Researcher: The target is a tail terminator from an unclassified Caudoviricetes phage: MSTPTAAGPFNELLAGLYATLDTGLDSAGVYDDVPERITKPYVTMGEMFSIPDNWHGGFGWDILFTTHVWTKARGFKSAVDIANEIIALLDHKRLAIDLPDSWSIVSIRFVQLQTLRDPDPEIRHVPVQFRIVIHQEV

The starting design is a 76-residue minibinder: HDYGEAVRQFLRRFLNAPMALILLPGGSIHVWQDGSLEYTTPDGEVERAQARDEAELFAAVVEFMELSERERRRRQ

Predicted starting complex, target first:
């Protein structure tokens, strides 16, 4: 028994990443869609750039995932501190991310972060990027 | 900047892949090997572009990412 669903692991991966960040972050909440009442600092789930991953055992995806730290602060220290929490929760932590049995993370690795000034000069923005390789279980 | 460069480096890997899928808070972008791109809004509306080279590909992706951010903000 199953309901037809879209191919690929993307909703499941986003849900697993969200749950890990939601449970683990101390300094900010994580959101897909930030409710209007929620003020900075917060973390938003961002982009997934994906290509098929060529392997002999079946289907997979190579993904560049970005999550975004947003603070309202004088300087980047608080945003970078939150970014370091994200890195600690995700980098090399594939087993901490809950997924259905049909998908398995092969690797999750921190790629880079960047400190960006927003057009609003009171806002600091730090995108944090991870490379995630995920394979379908047979 | 470094964020943009990571995106560019990832898209260069696409040149040897059959397609790329970019999921954004304000929609999605499909990229095909023939250089065509389709940005789809959450409402299902589609914007199309054609890239002839790597520079045009990056520019089109950036443009659709900006459209996606405007769409996200409009919904808030």
């Amino acid at each position: 028994m199953s309901t037809p669903t879209a191919a690929g692991p993307f909703n499941e991966l986003l849900a697993g990443l969200y749950a890990t960040l939601d449970t683990g972050l101390d300094s900010a909440g994580v959101y897909d869609d930030v409710p209007e009442r929620i003020t900075k600092p917060y973390v938003t789930m961002g982009e997934m750039f994906s290509i098929p991953d060529n392997w002999h055992g079946g289907f997979g995806w190579d993904i560049l995932f970005t999550t975004h730290v947003w603070t309202k602060a004088r300087g980047f220290k608080s945003a970078v501190d939150i970014a370091n929490e994200i890195i600690a929760l995700l980098d090399h932590k594939r087993l901490a991310i809950d997924l259905p049995d049909s998908w398995s993370i092969v690797s999750i690795r921190f790629v880079q972060l960047q400190t960006l000034r927003d057009p609003d000069p009171e806002i600091r923005h730090v995108p944090v990027q991870f490379r995630i390789v995920i394979h379908q279980e047979v | 900047h470094d964020y943009g460069e990571a995106v560019r480096q990832f898209l260069r890997r696409f040149l040897n892949a059959p397609m790329a899928l970019i999921l954004l808070p304000g929609g999605s972008i499909h990229v095909w090997q023939d250089g065509s791109l389709e940005y789809t809004t959450p409402d299902g509306e589609v914007e199309r572009a054609q890239a002839r080279d790597e520079a045009e590909l990056f520019a089109a992706v950036v443009e659709f990412m900006e459209l996606s951010e405007r769409e996200r903000r409009r919904r808030q």

What does the site look like?

Modeller: It centres on a target strand running from M45 to P52. The binder's first strand pairs with it, L21 and L23 hydrogen bonding to target S50 and M48. The binder's first helix lies across the neighbouring sheet, and binder V7, F10, I22 and M65 surround target F49. Every structure and binding effect here is computed, not measured.

Researcher: Do M to I at position 19 and M to E at position 65 enhance affinity over the starting design?

Modeller: No, predicted affinity is greatly diminished. Binder M19 rests on target P52 and W61, and M65 on target F49, but the variant has no reliable placement. A charge beside that aromatic ring may be costly, though the swaps can't be separated.

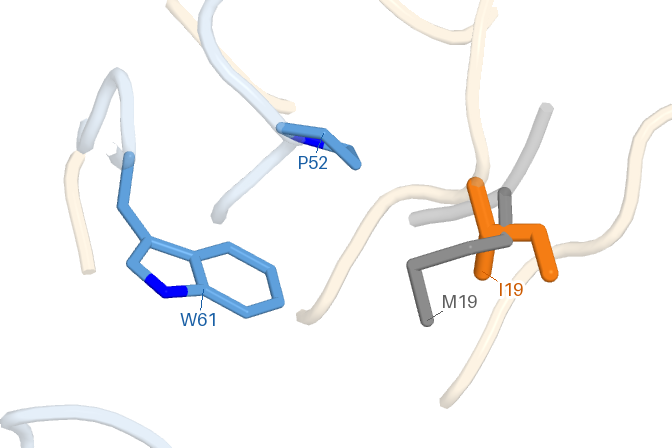
M to I at position 19, overlaid on the earlier pose near target P52 and W61, with the old side chain gray, the new orange and target residues blue. Each close-up shows one of several predicted models, with close polar atoms joined by dashes; the text counts only contacts that most of the models share.

Researcher: Hypothetically, would A to G at position 6 and I to T at position 22 make binding worse or better?

Modeller: Much worse, as modelled. Binder A6 touches target Q112 and I22 lies against target F49; afterwards, no convincing complex forms. Glycine can loosen a helix, and threonine offers the ring less hydrophobic surface, so either could contribute.

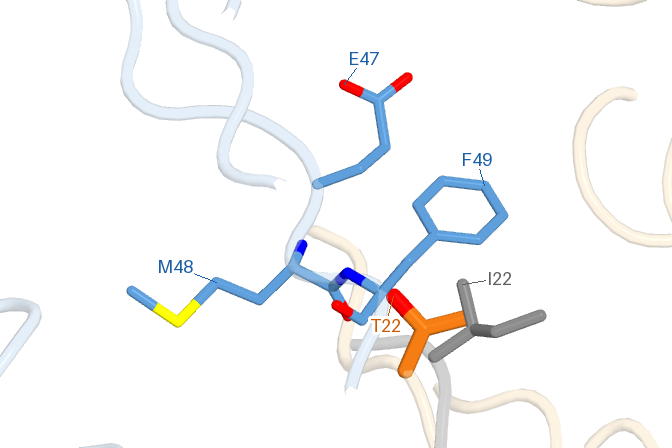
I to T at position 22, overlaid on the earlier pose beside target E47, M48 and F49.

Researcher: What do H to Y at position 1 and Y to F at position 3 do to affinity?

Modeller: They raise it in the prediction, so this becomes the working design. Binder H1 only grazed the target, whereas Y1 hydrogen bonds to target E47 and lies against H68, L116, H125 and P127. F3 gives up the grip Y3 had on much the same patch. The binder shifts, bringing its A6 onto target F49 and its R13 onto target L64.

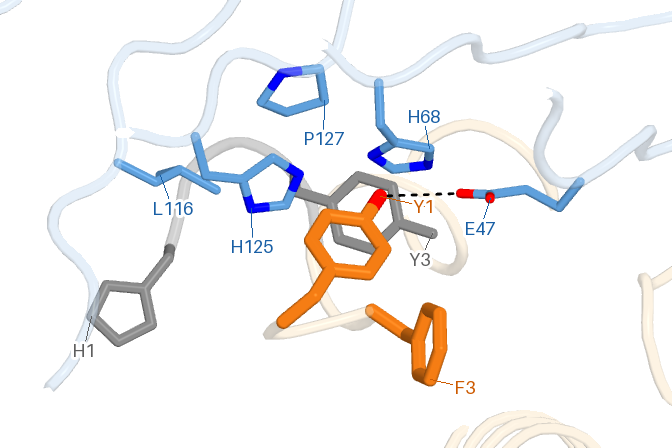
The swaps at positions 1 and 3, with the old binder overlaid on the new pose, by target E47, H68 and H125.

Researcher: Are A to M at position 6, A to S at position 20 and Q to H at position 76 harmful or helpful?

Modeller: Very harmful, by prediction. Binder M6 trades target F49 for V111, and Y1 loses target L116 and P127, suggesting that the longer side chain displaces the helix. S20 remains marginal, and H76 gains a hydrogen bond to target D33 without rescuing the set.

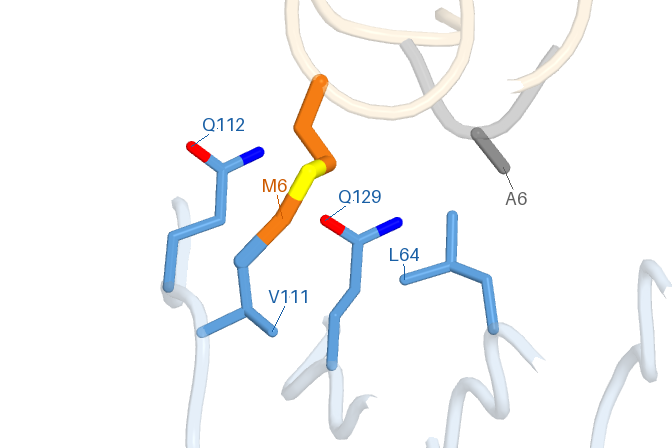
A to M at position 6, with the old binder overlaid on the new pose, near target L64, V111 and Q112.

Researcher: Would ordering E to R at position 5 with M to P at position 65 give me a better binder?

Modeller: No, expect a far worse one, with no dependable pose. Binder E5 hardly reaches the target, but M65 sits against target E47 and F49. Proline there plausibly removes that packing and kinks the binder's second helix.

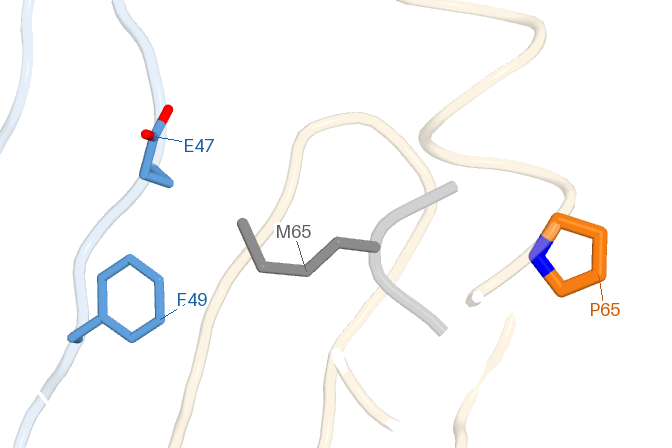
M to P at position 65, overlaid on the earlier pose beside target E47 and F49.

Researcher: Are G to R at position 4 and L to V at position 23 tolerated without loss of affinity?

Modeller: Yes, and predicted affinity even improves, so both carry forward. Binder V23 keeps leucine's contact with target F10 and its pairing with M48, while position 4 makes no lasting contact either way. Binder R13 gains a hydrogen bond to the backbone of target F49. Valine suits strands and arginine suits helices better than glycine does, so both may steady the fold.

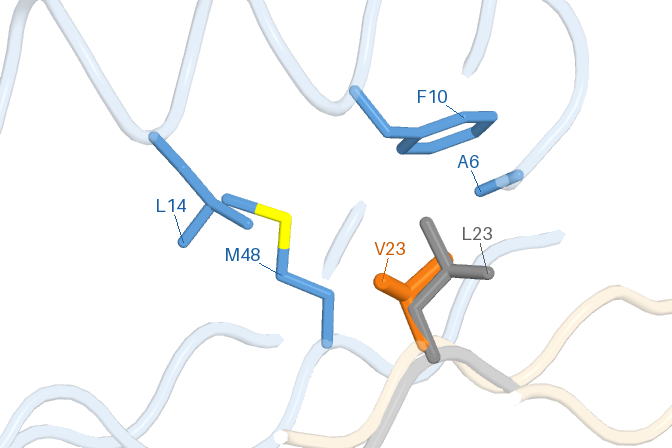
L to V at position 23, with target F10, L14 and M48.

Researcher: Do A to S at position 20 and L to M at position 21 enhance affinity over the working design?

Modeller: No, computed affinity falls steeply. Binder S20 picks up target I51, and M21 keeps target F10 but exchanges W61 for P4. Binder R13 loses its bonds to the backbones of target F49 and D62, so a change on the strand may unsettle the helix.

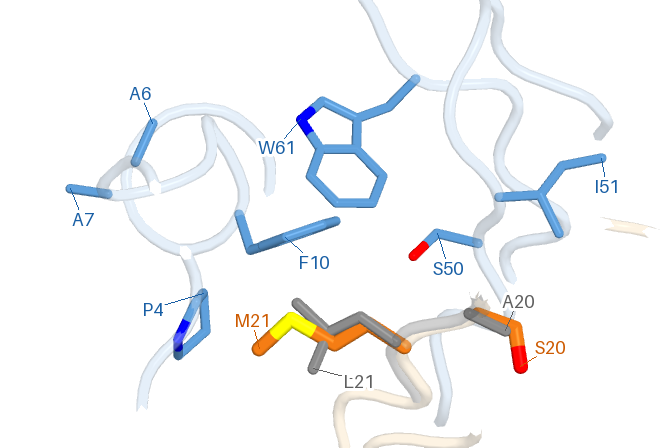
The swaps at positions 20 and 21, near target P4, F10, I51 and W61.

Researcher: Would Y to F at position 1, L to A at position 24 and T to I at position 41 make binding worse or better?

Modeller: Far worse, in the model. Binder F1 keeps the ring packing but lacks the hydroxyl that bonded to target E47, and A24 scarcely reaches E47, which leucine covered. Position 41 stays off the interface. Binder R13 also loses several contacts, so the cause is uncertain.

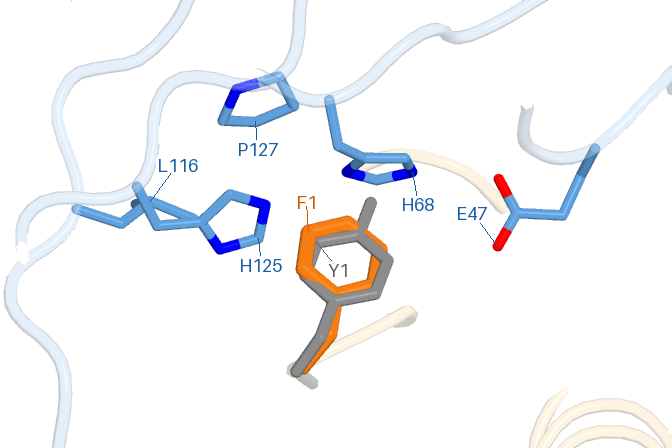
Y to F at position 1, among target E47, H68, L116, H125 and P127.

Researcher: What do V to A at position 7 and I to V at position 22 do to affinity?

Modeller: They lower the predicted affinity sharply. Binder position 7 still skims target F49 and V22 still lies against it, while R13 loses target I51 and its bond to the F49 backbone. Trimming both side chains may leave the packing around that ring too loose.

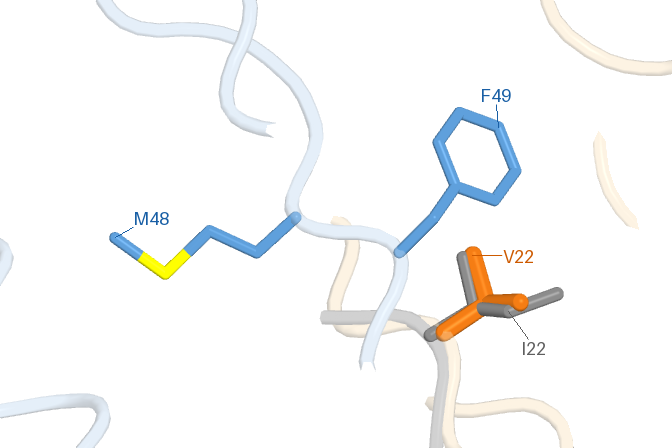
I to V at position 22, beside target M48 and F49.

Researcher: Are E to A at position 5, Q to L at position 9 and P to R at position 25 harmful or helpful?

Modeller: Harmful, according to the prediction. Binder L9 replaces a hydrogen bond to target Q129 with packing on L64, and A5 stays peripheral. R25 gains a salt bridge to target D33, but R13 loses its bonds to the target backbone. The new outer contact apparently doesn't repay the central losses.

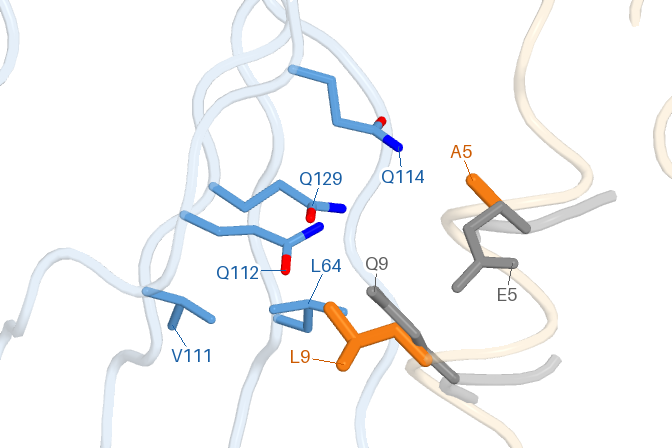
The swaps at positions 5 and 9, near target L64, Q114 and Q129.

Researcher: Would ordering L to I at position 21 with I to Q at position 22 give me a better binder?

Modeller: No, a much worse one is predicted, with no trustworthy docking. Binder L21 fits against target F10 and W61, and I22 against target F49. Branching nearer the backbone could spoil the first fit, and a polar amide the second.

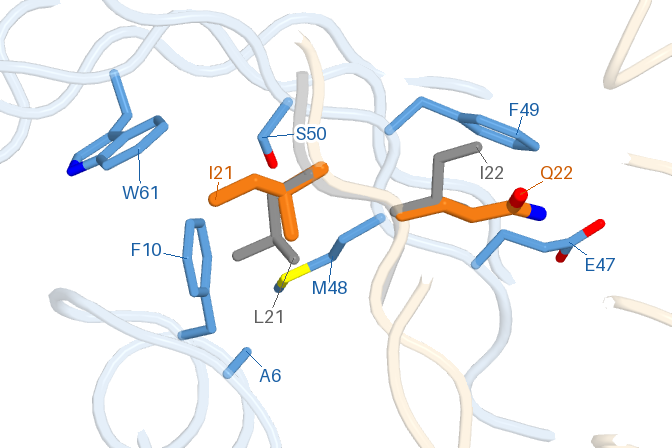
The swaps at positions 21 and 22, overlaid on the earlier pose by target F10, F49 and W61.

Researcher: Are V to L at position 23 and Q to N at position 76 tolerated?

Modeller: No, modelled affinity is lost. Binder L23 keeps the strand pairing and adds packing on target M48, N76 bonds to target D33 instead of V34, and R13 leaves target I51. The contacts explain little, but the result fits valine having helped earlier.

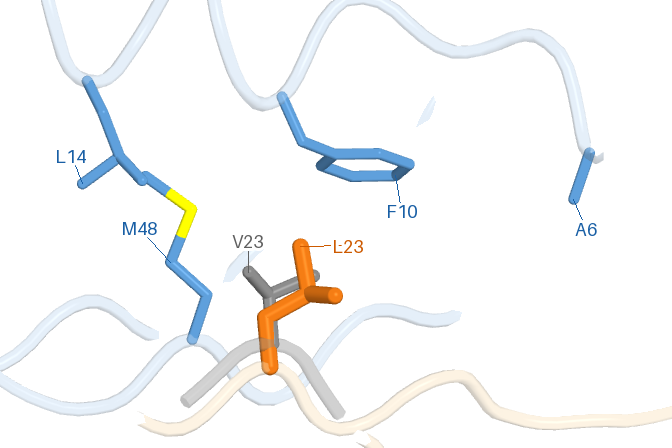
V to L at position 23, with target F10, L14 and M48.

Researcher: Do A to N at position 6 and V to M at position 23 enhance affinity?

Modeller: No, it is predicted to diminish. Binder N6 brushes several target residues without settling on F49 as alanine did. M23 keeps valine's contacts, but R13 loses target I51 and the F49 backbone. A polar group may sit poorly beside the ring.

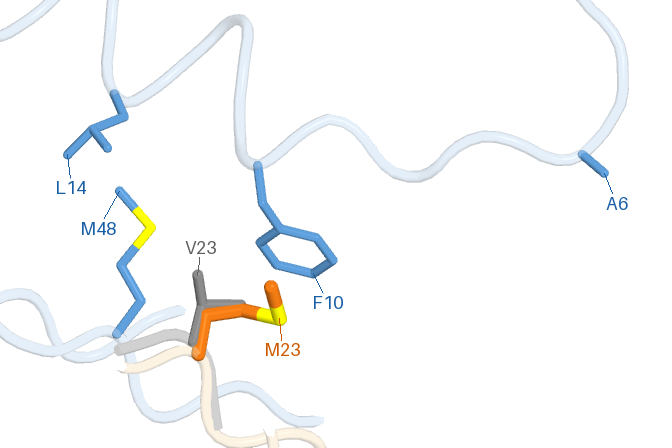
V to M at position 23, with target F10, L14 and M48.

Researcher: Hypothetically, would Y to F at position 1 and R to D at position 72 make binding worse or better?

Modeller: Much worse, as computed. Binder F1 again cannot hydrogen bond to target E47, and R13 loses the target F49 backbone. Binder R72 lay near target D33, whereas aspartate makes no contact and might be repelled. Neither swap is isolated.

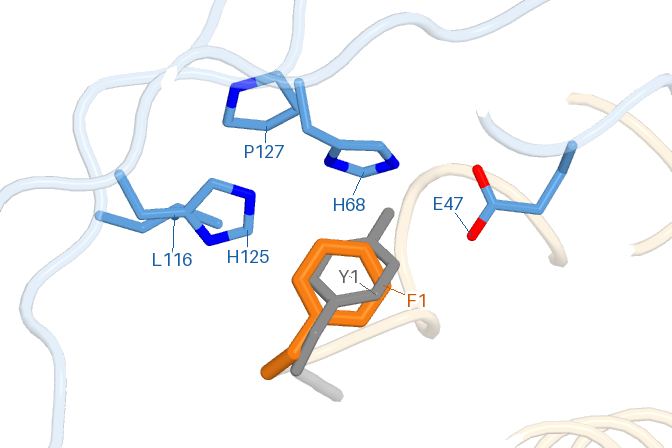
Y to F at position 1, near target E47, H68, L116 and H125.

Researcher: What do A to F at position 6, A to V at position 20 and V to L at position 23 do to affinity?

Modeller: They lower it drastically in the prediction, leaving no credible pose. Binder A6 sits against target F49 and A20 beside target S50 and I51, so bulk may crowd either. Leucine at 23 has docked before and seems the less likely cause.

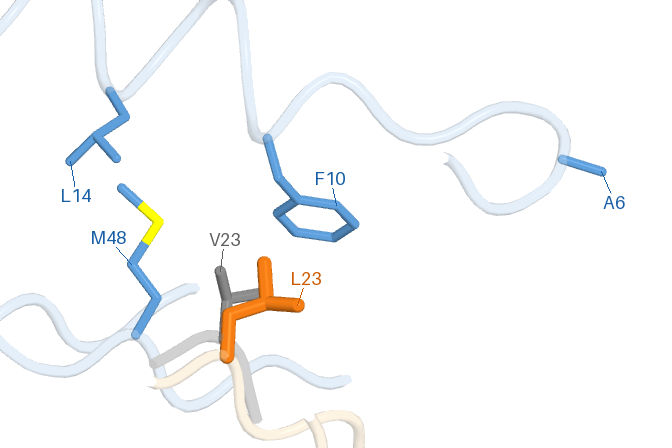
V to L at position 23, with target F10, L14 and M48.

Researcher: Are A to Q at position 17 and A to G at position 20 harmful or helpful?

Modeller: Helpful, as modelled, and both join the working design. Binder Q17 keeps the contact with target I51, G20 just skims target S50, and Q9 gains target L64. Glycine may give the strand room to settle. Binder Y1 loses its bond to target E47, so that bond appears dispensable.

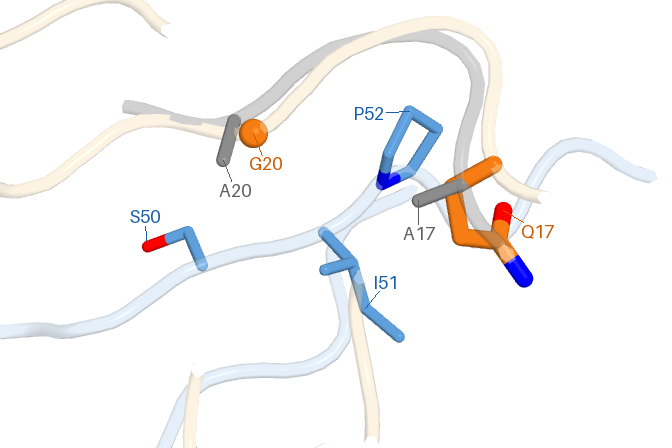
The swaps at positions 17 and 20, beside target S50, I51 and P52.

Researcher: Would ordering L to N at position 21 with L to H at position 24 give me a better binder?

Modeller: No, expect a far worse one. Binder N21 still pairs with target S50 but abandons F10 and W61, and H24 hardly meets target E47. Backbone pairing seems insufficient without hydrophobic packing alongside it.

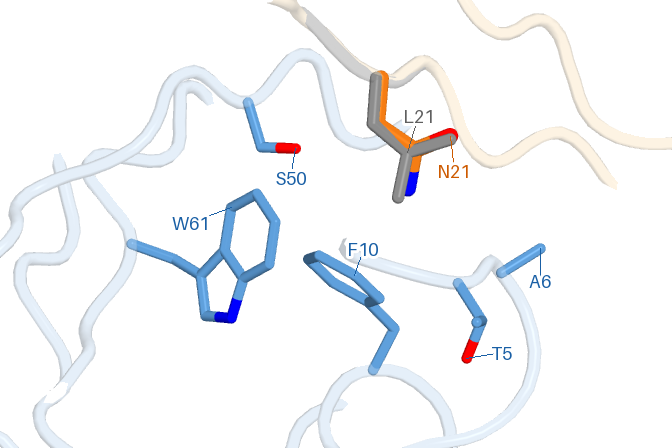
L to N at position 21, near target F10, S50 and W61.

Researcher: Are V to F at position 7 and L to F at position 21 tolerated?

Modeller: No, predicted affinity drops severely and the placement becomes unreliable. Binder V7 has no stable target contact now, so a ring there might disturb the binder's own packing. F21 may be too large for leucine's place against target F10 and W61.

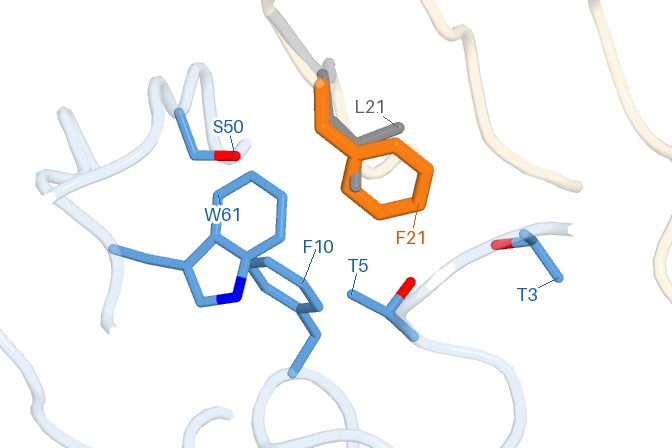
L to F at position 21, overlaid on the earlier pose near target F10, S50 and W61.

Researcher: Do A to P at position 6, M to E at position 19 and A to R at position 59 enhance affinity?

Modeller: Yes, predicted affinity is enhanced, and all three are kept. Binder P6 stays against target F49, E19 keeps target P52 but releases W61, and position 59 remains off the interface. The contacts don't explain the gain, though proline is compact and often fits near a helix's start. Methionine at 19 looks unnecessary, which points suspicion at position 65 in the first step.

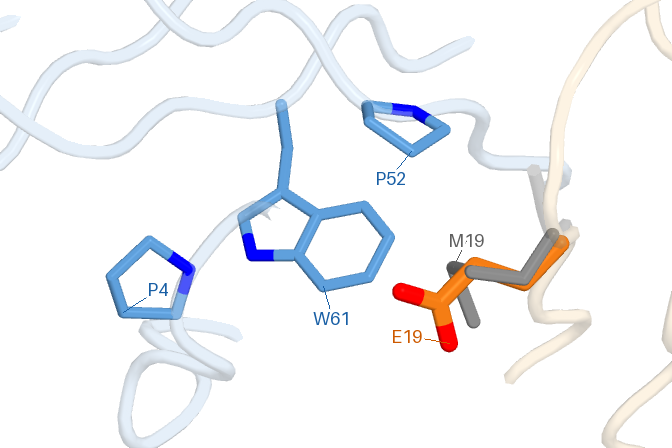
M to E at position 19, near target P4, P52 and W61.

Researcher: Which design is best overall?

Modeller: This latest one, predicted to bind far better than the start, with a confidently modelled interface: YDFREPVRQFLRRFLNQPEGLIVLPGGSIHVWQDGSLEYTTPDGEVERAQARDEAELFRAVVEFMELSERERRRRQ

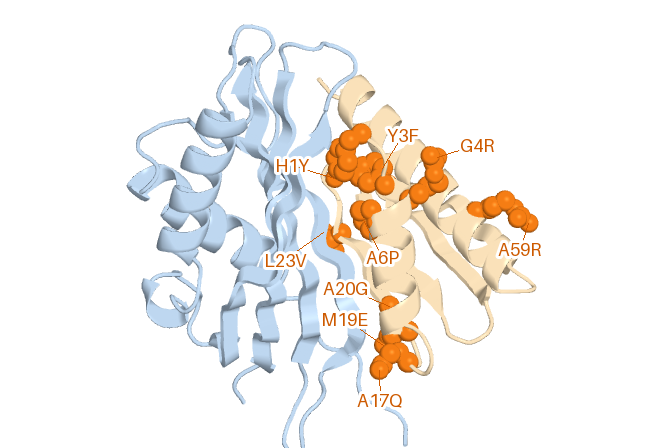
The final complex, with the target pale blue, the binder pale orange and side chains that differ from the start as orange spheres.

Researcher: So what does this target want from a binder?

Modeller: The predictions favor a strand paired with target M48 and S50, with leucine at binder position 21 against target F10 and W61, and valine at 23. They favor hydrophobic cover for target F49 from binder F10, I22, M65 and a compact alanine or proline at 6.

Around that core, they favor binder R13, which forms a salt bridge with target D62 and bonds to the backbones of target F49 and D62; many weaker variants lose its F49 bond. At the edges, binder Y1 rests on target H68 and H125, Q9 bonds to target Q129, L24 covers target E47, and R72 pairs with target D33.

The predictions disfavor bulk at binder positions 6 and 20, replacing L21, smaller or polar residues at 22, and charge or proline at 65. Because every step combines swaps, each of these preferences remains an inference.